Designing a minibinder for a histidine phosphatase family protein

The surface that this binder covers is the exposed side of a helix and the loops around it, on a histidine phosphatase family protein from an Acidobacteriota bacterium. The binder has 63 residues and meets this surface with its first two helices. All structures described here are computed rather than measured, as is every gain, loss or lack of change in affinity.

Target sequence: MADKIMIVRHGEKPEKDEDIHGVNPEGEHDKNELSTSGWQRSGALIRFFNPLHGQFIHPALAKPNAVFAAAPSGHIQSERSHHTVKAVAESLGLKVNLKHTKGDERKLAEEAMTTHGVVLIAWEHKSIIDLANVILGNHRSSPQKWPDSRFDLVWVLDRQLHPTSWKLTQVAQMLLPNDSPKLL

Starting binder sequence: MTKKEIKELMDAFVEEHPDLTPKQIYLSGELQAQAIAYVRAGDDEELEKVLEEFEAFKERILS

Here is the predicted structure of the unmutated complex.
């Protein structure tokens, strides 16, 4: 059973109104990919979750031993969740688990909870609430929504033993210039 | 250097070079996170090493 589950939203996305494009790994424009800021966040997450000398920015953080991301599907072809955590997973010698797509939040949560150790999950903001509620076993312990403007938070779920339950801690990433220290 | 100055310096470089590949952008982000962590820890020696690595990275891109 997992001791800790850490959840992030995928990194920054294309913004048509601001003429911000998605970029694929070859450097070409692609609406299904991260923006340049999103790729910079992905790079920053390498040392955020796998810090040199084990010095985490916040005591709630830990080095993951399993990484999950929302897989592209025929309905949702986005690579953004995968590419948000691909580099940090590689730095840890891990492969990203891509068994689940948007809509599979209950199955994802159940697999994550049965995975031994520390789990990192990248997902989309509207469905993170559903994912967290399955893990928490209630609808009261988490914020009611993840704002569309926030790419810079971590929800940390720690398994408690007396009695068995889960505790949610929020961490502000504070990695990019426009990141906010504000929690939900 | 402050955490704010580090973020602005490294973000400005990425913004000034629209032809960077995602692999190059990754490296910039990785160095930024290292620098921020060393500022938080008060580790000036390791911070200087990261900043030197960033300057070397910029020179490779600009050459």
């Amino acid at each position: 059973m997992a001791d800790k589950i850490m959840i992030v939203r995928h990194g920054e996305k294309p913004e048509k109104d601001e003429d911000i494009h998605g970029v694929n790994p070859e450097g070409e424009h692609d609406k299904n990919e991260l923006s340049t800021s999103g790729w910079q966040r992905s790079g920053a997450l390498i040392r955020f979750f796998n810090p040199l000398h084990g010095q985490f920015i916040h005591p709630a953080l830990a080095k993951p031993n399993a990484v999950f991301a929302a897989a592209p599907s025929g309905h949702i072809q986005s690579e953004r969740s995968h590419h948000t955590v691909k580099a940090v997973a590689e730095s840890l010698g891990l492969k990203v688990n891509l068994k689940h797509t948007k809509g599979d939040e209950r199955k994802l949560a159940e697999e994550a909870m049965t995975t031994h150790g520390v789990v990192l999950i990248a997902w989309e903001h509207k469905s993170i609430i559903d994912l967290a509620n399955v893990i928490l076993g209630n609808h009261r312990s988490s914020p009611q929504k993840w704002p569309d403007s926030r790419f810079d938070l971590v929800w940390v779920l720690d398994r408690q033993l007396h009695p068995t339950s889960w505790k949610l801690t929020q961490v502000a990433q504070m990695l990019l210039p426009n990141d906010s220290p504000k929690l939900l | 250097m402050t955490k704010k100055e580090i973020k602005e310096l490294m973000d400005a470089f990425v913004e000034e070079h629209p032809d960077l590949t995602p692999k190059q952008i990754y490296l910039s982000g990785e160095l930024q996170a290292q620098a921020i962590a060393y500022v938080r820890a008060g580790d000036d020696e390791e911070l200087e090493k990261v900043l030197e690595e960033f300057e070397a990275f910029k020179e490779r891109i600009l050459s």

Each variant is made from the running best and compared with it, beginning with the starting design. Mutations are always in the binder.

What does E8D do in helix 1, where the glutamate only grazes target P177? It is expected to leave affinity about the same and is not kept. Aspartate grazes the same proline, which suggests that side-chain length matters little here.

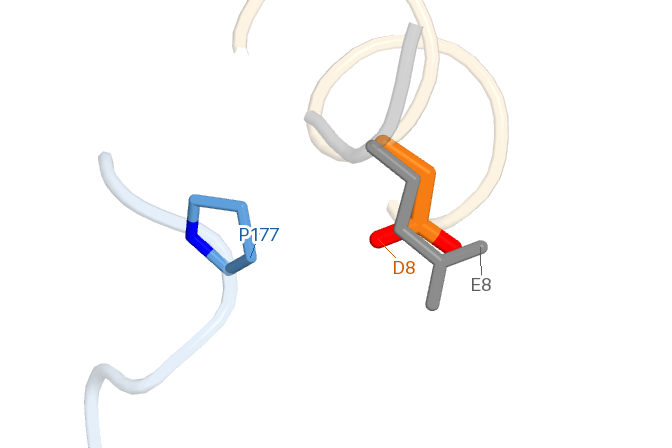
E8D beside target P177, with the old side chain in gray, the new one in orange and the target in blue. Here and below, any dashes link polar atoms that lie close in one sampled model; the text counts only contacts that most of the models share.

In helix 2, binder E30 forms a salt bridge with target R47, lies against I46 and R47, and shares a backbone-to-backbone hydrogen bond with target G43. How does E30S fare? This mutation is expected to reduce affinity and is dropped. The variant has no reliable modelled position on the target, but a likely cause is that short, neutral serine cannot replace the salt bridge.

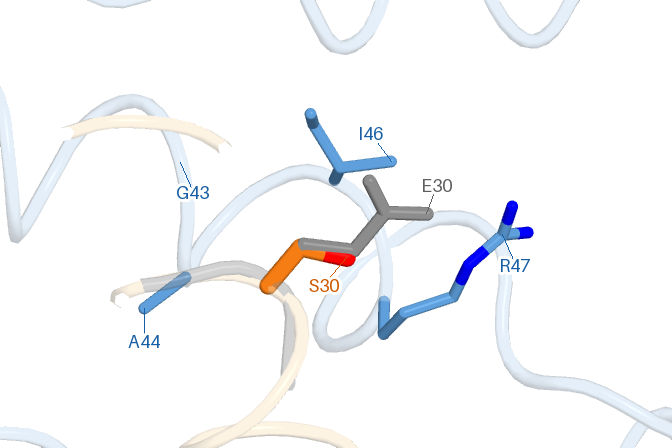
E30S, laid onto the earlier design's pose, with target G43, A44, I46 and R47.

What if E30K replaces that same partner of target R47 with lysine? The change is expected to reduce affinity sharply, so E30 stays. Again the binder cannot be placed with confidence. Lysine probably turns an attraction into a repulsion by bringing a positive charge close to the arginine.

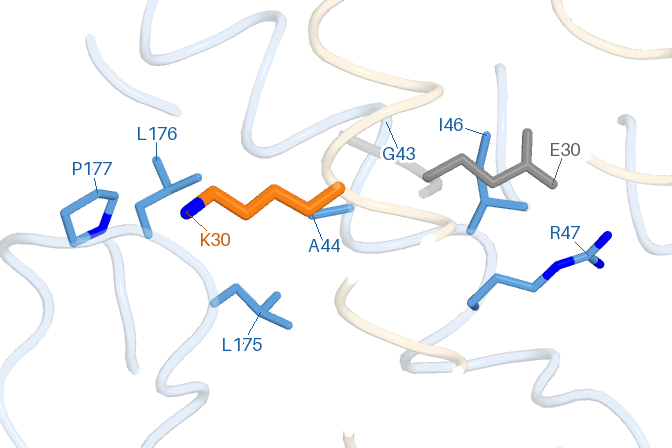
E30K with target G43, A44, I46, R47, L175, L176 and P177.

Farther along helix 2, binder R40 rests against I57 in a target loop. What follows from R40M? Reduced affinity is expected, and arginine is retained. With no dependable model of the complex, the reason is uncertain. Methionine could offer nonpolar contact to an isoleucine, so the loss hints that arginine's reach or polar tip also matters.

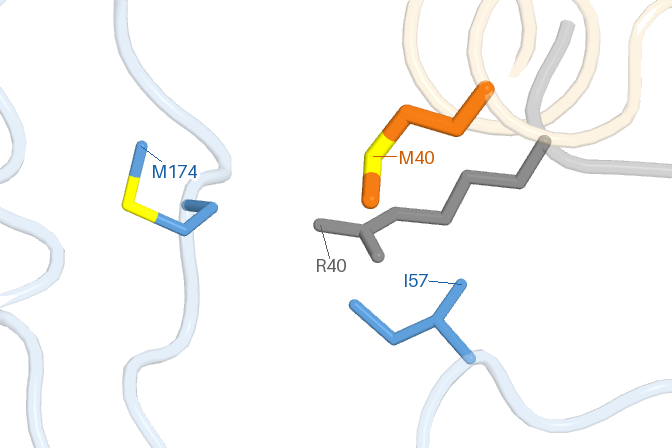
R40M with target I57 and M174.

Binder I25 sits against target T36, W39 and Q40, while binder A41 only brushes target Q55. What happens when helix 2 takes both I25P and A41S? The pair is expected to reduce affinity and is discarded. Its contacts cannot be predicted reliably. Proline lacks a backbone amide hydrogen and may distort the helix, although its effect cannot be separated from that of the serine.

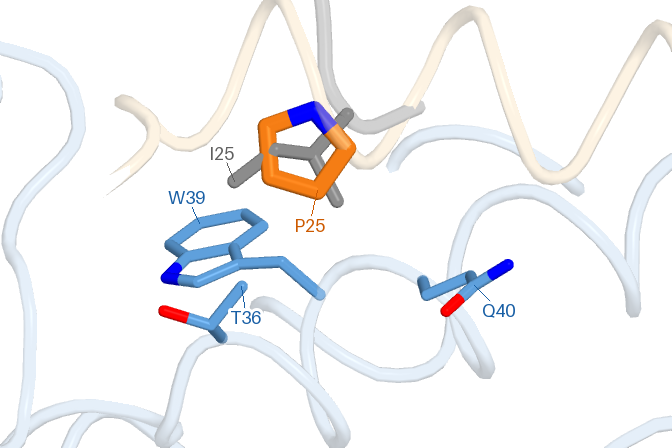
I25P with target T36, W39 and Q40.

How does the interface respond to A33V, where the helix 2 alanine lies against target A44? A large reduction in affinity is expected, and the running best stands. No convincing bound arrangement emerges. Two facing alanines let helices approach closely, so the bulkier, branched valine plausibly wedges them apart.

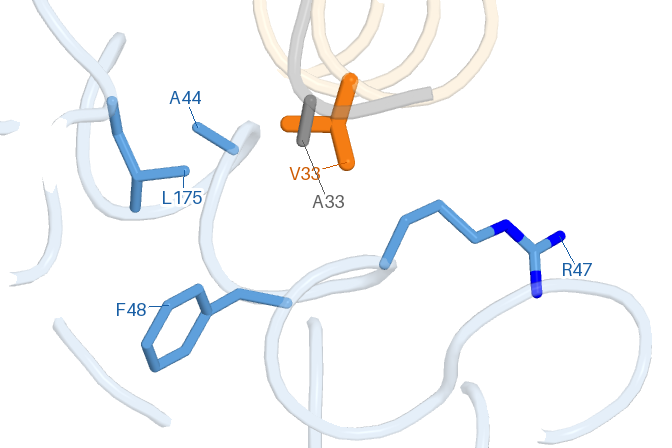
A33V with target A44, R47, F48 and L175.

Next door, binder Q32 makes hydrogen bonds to target Q40 and to the backbone of target L175. What is the effect of Q32N? It is expected to reduce affinity and is set aside. The binder's placement becomes uncertain. Asparagine keeps the amide but is one carbon shorter, so it may span the space between the target's helix and loop poorly. It is also less favorable in a helix.

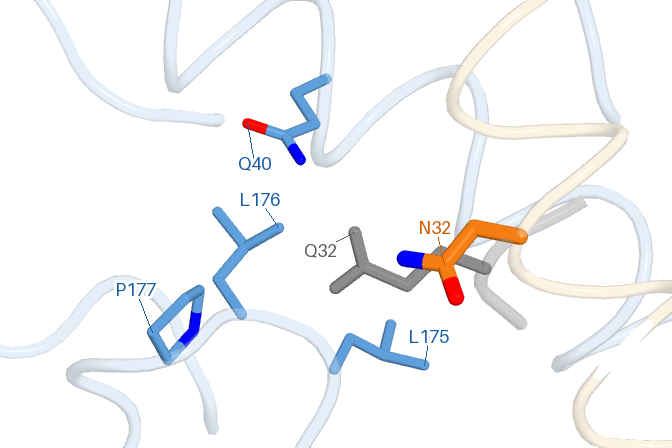
Q32N with target Q40, L175, L176 and P177.

Binder A37, in helix 2, has no consistent contact with the target. What comes of A37I? This mutation is expected to enhance affinity greatly, and the variant becomes the running best. Isoleucine reaches target R47, probably filling space that alanine leaves empty. Although arginine ends in a charge, its hydrocarbon stem can make a good partner for a nonpolar side chain.

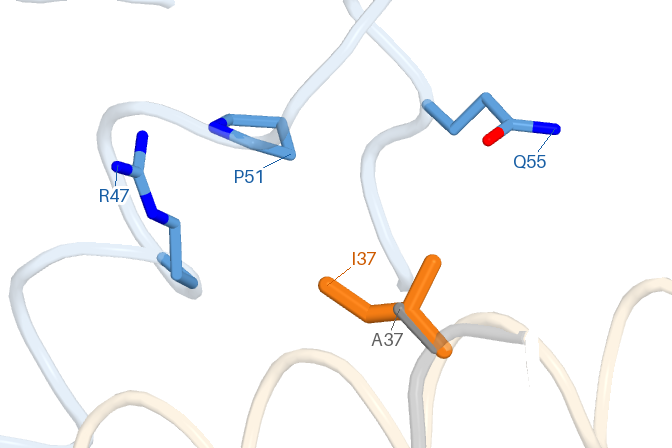
A37I with target R47, P51 and Q55.

With I37 in place, how does E8D fare at the binder's glancing contact with target P177? Once more, essentially no change in affinity is expected, and E8 remains. Aspartate makes the same faint contact, as fits a position at the edge of the interface.

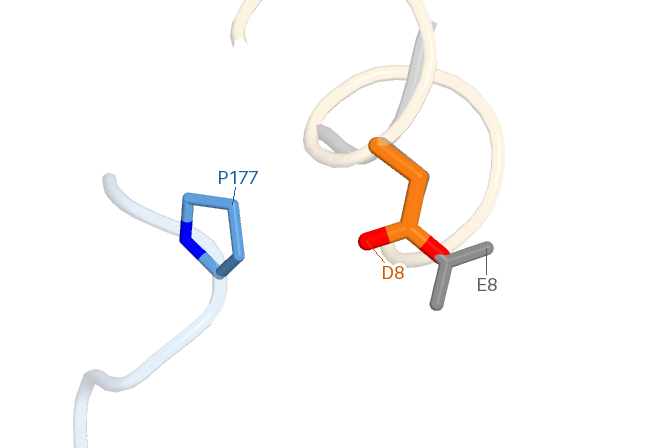
E8D in the design carrying I37, with target P177.

What results from combining E30Q, at the salt bridge to target R47, with I36G, where helix 2 leans on target L175? Together they are expected to reduce affinity severely, and neither is kept. The modelled complex is too uncertain to read. Glutamine removes the charge, while glycine removes a nonpolar contact and tends to loosen a helix, so either or both could be responsible.

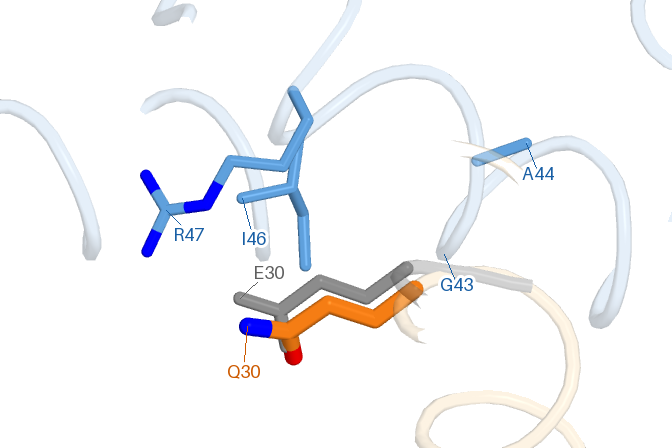
E30Q with target G43, A44, I46 and R47.

In helix 1, binder K7 hydrogen-bonds to the backbone of target M174 and runs along L175, L176 and P177, and binder D11 also touches that proline. What do K7R and D11H do together? They are expected to enhance affinity, and both join the running best. Arginine preserves the lysine's contacts and adds packing against M174. Histidine still touches P177 but also reaches target S37 and Q40, with a hydrogen bond to Q40. The broader contact across loop and helix probably explains the gain, though neither mutation can be credited alone.

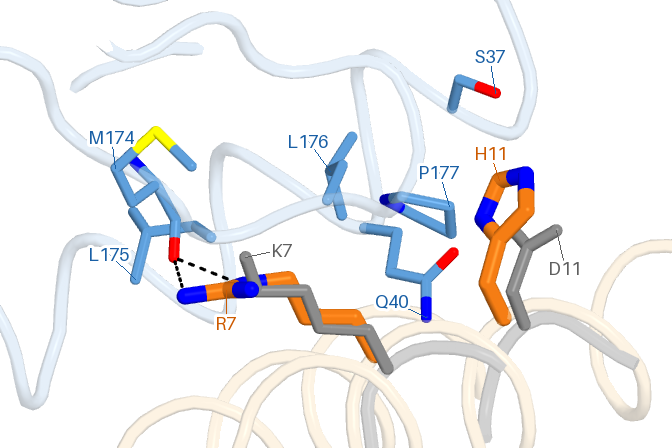
K7R and D11H with target S37, Q40, M174, L175, L176 and P177.

Early in helix 2, binder Y26 covers target W39, S42, G43 and A87, and in the running best it also hydrogen-bonds to the backbone of target H83. How does Y26M compare? Enhanced affinity is expected, and the mutation is carried forward. Methionine keeps the contacts with W39, S42 and G43 but loses those with H83 and A87. The contacts alone do not explain the gain, though a flexible side chain may settle more easily against the target helix than a rigid ring.

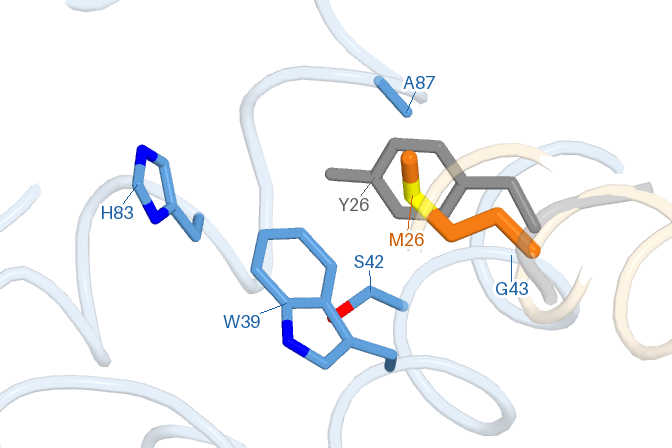
Y26M with target W39, S42, G43, H83 and A87.

What does I25V change, where the binder's isoleucine meets target T36, W39 and Q40? Affinity is expected to hold about steady, and I25 stays. Valine touches the same residues, so a slightly smaller branched, nonpolar side chain seems sufficient.

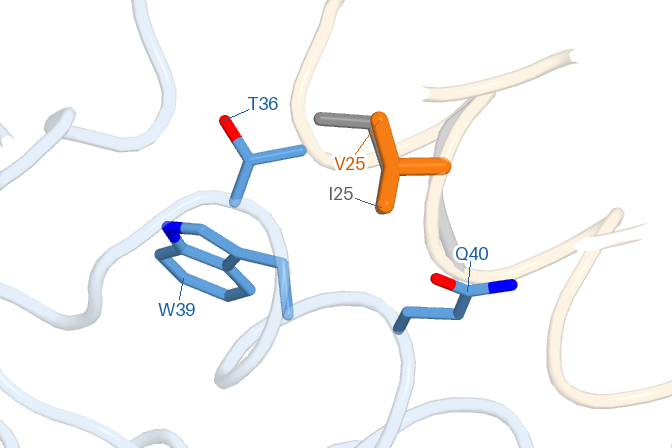
I25V with target T36, W39 and Q40.

Binder Q32 still hydrogen-bonds to target Q40 and the backbone of L175. What happens with Q32E? The expected effect on affinity is neutral, and the variant is not adopted. Glutamate loses those hydrogen bonds and only skims target Q40, A44, L175 and L176, while binder I36 loses its packing against L175. These losses do not account for the outcome. Since glutamate matches glutamine in length and asparagine does not, length or helix preference may matter more here than the hydrogen bonds.

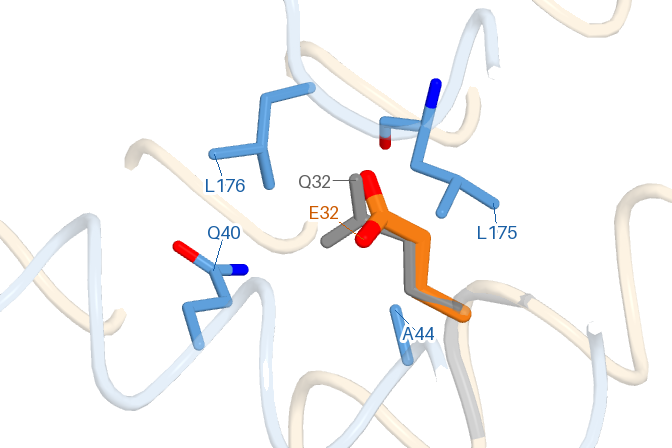
Q32E with target Q40, A44, L175 and L176.

What if Q32E comes with I36L, changing both that glutamine and the isoleucine that rests on target L175? This pair is also expected to leave affinity much as it is, so the running best is unchanged. Leucine lies against L175, while glutamate has only light contact with target Q40, L175 and L176. Either nonpolar side chain appears able to serve at position 36.

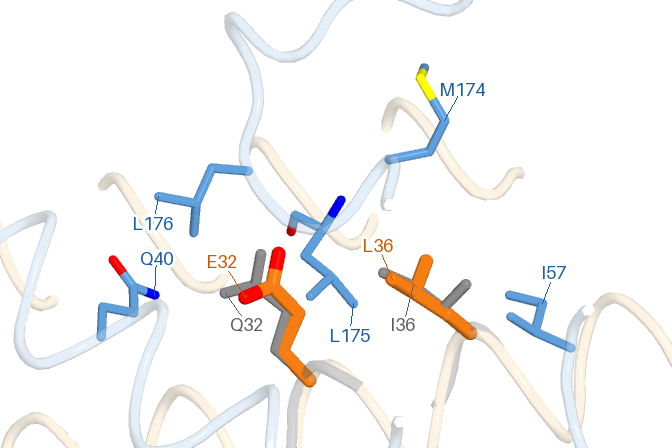
Q32E and I36L with target Q40, I57, M174, L175 and L176.

How does M10L fare in helix 1, where methionine scarcely reaches target Q40? No appreciable shift in affinity is expected, and M10 is retained. Leucine's contact is equally marginal, which probably explains why the exchange matters so little.

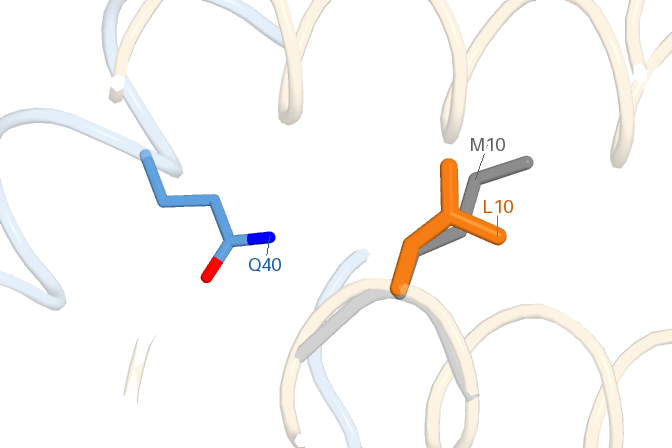
M10L with target Q40.

The best design overall carries K7R, D11H, Y26M and A37I, which together are expected to enhance affinity greatly over the starting design.

Final binder sequence: MTKKEIRELMHAFVEEHPDLTPKQIMLSGELQAQAIIYVRAGDDEELEKVLEEFEAFKERILS

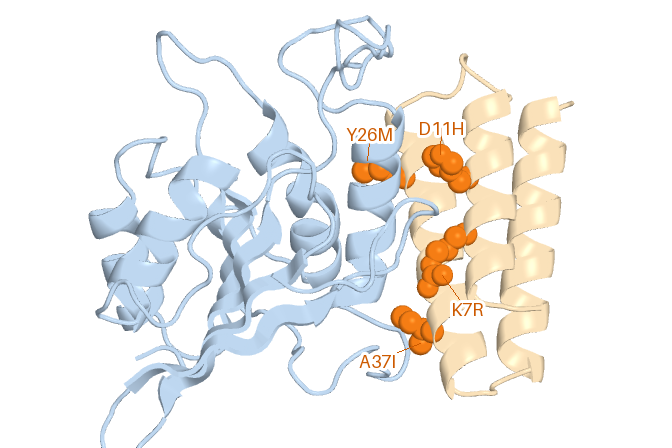
The final complex, with the target in pale blue, the binder in pale orange and the side chains changed by K7R, D11H, Y26M and A37I as orange spheres.

The final interface is predicted with confidence. Binder helix 2 runs from P22, against target V23, P25 and W39, to R40, which touches target I57 and hydrogen-bonds to its backbone. Along the way, binder Q34 meets target R47 and L52, and binder I37 meets target R47, Q55 and I57. From helix 1, V14 joins H11 against target Q40.

For this target, the predictions favor a binder that surrounds target R47 with a negative charge from position 30 and a sizeable nonpolar side chain from position 37. Along the target helix, they favor a small alanine at binder position 33, methionine over tyrosine at 26, and isoleucine or valine at 25. Toward the target loops, they favor arginine over methionine at 40, and accept glutamine or glutamate at 32 and isoleucine or leucine at 36. In helix 1, they favor R7 and H11 as a pair, and are indifferent to the conservative swaps at 8 and 10. They argue against removing or reversing the charge at 30, adding bulk at 33 and shortening the side chain at 32. On the weaker evidence of paired mutations, they also argue against proline at 25 and glycine at 36.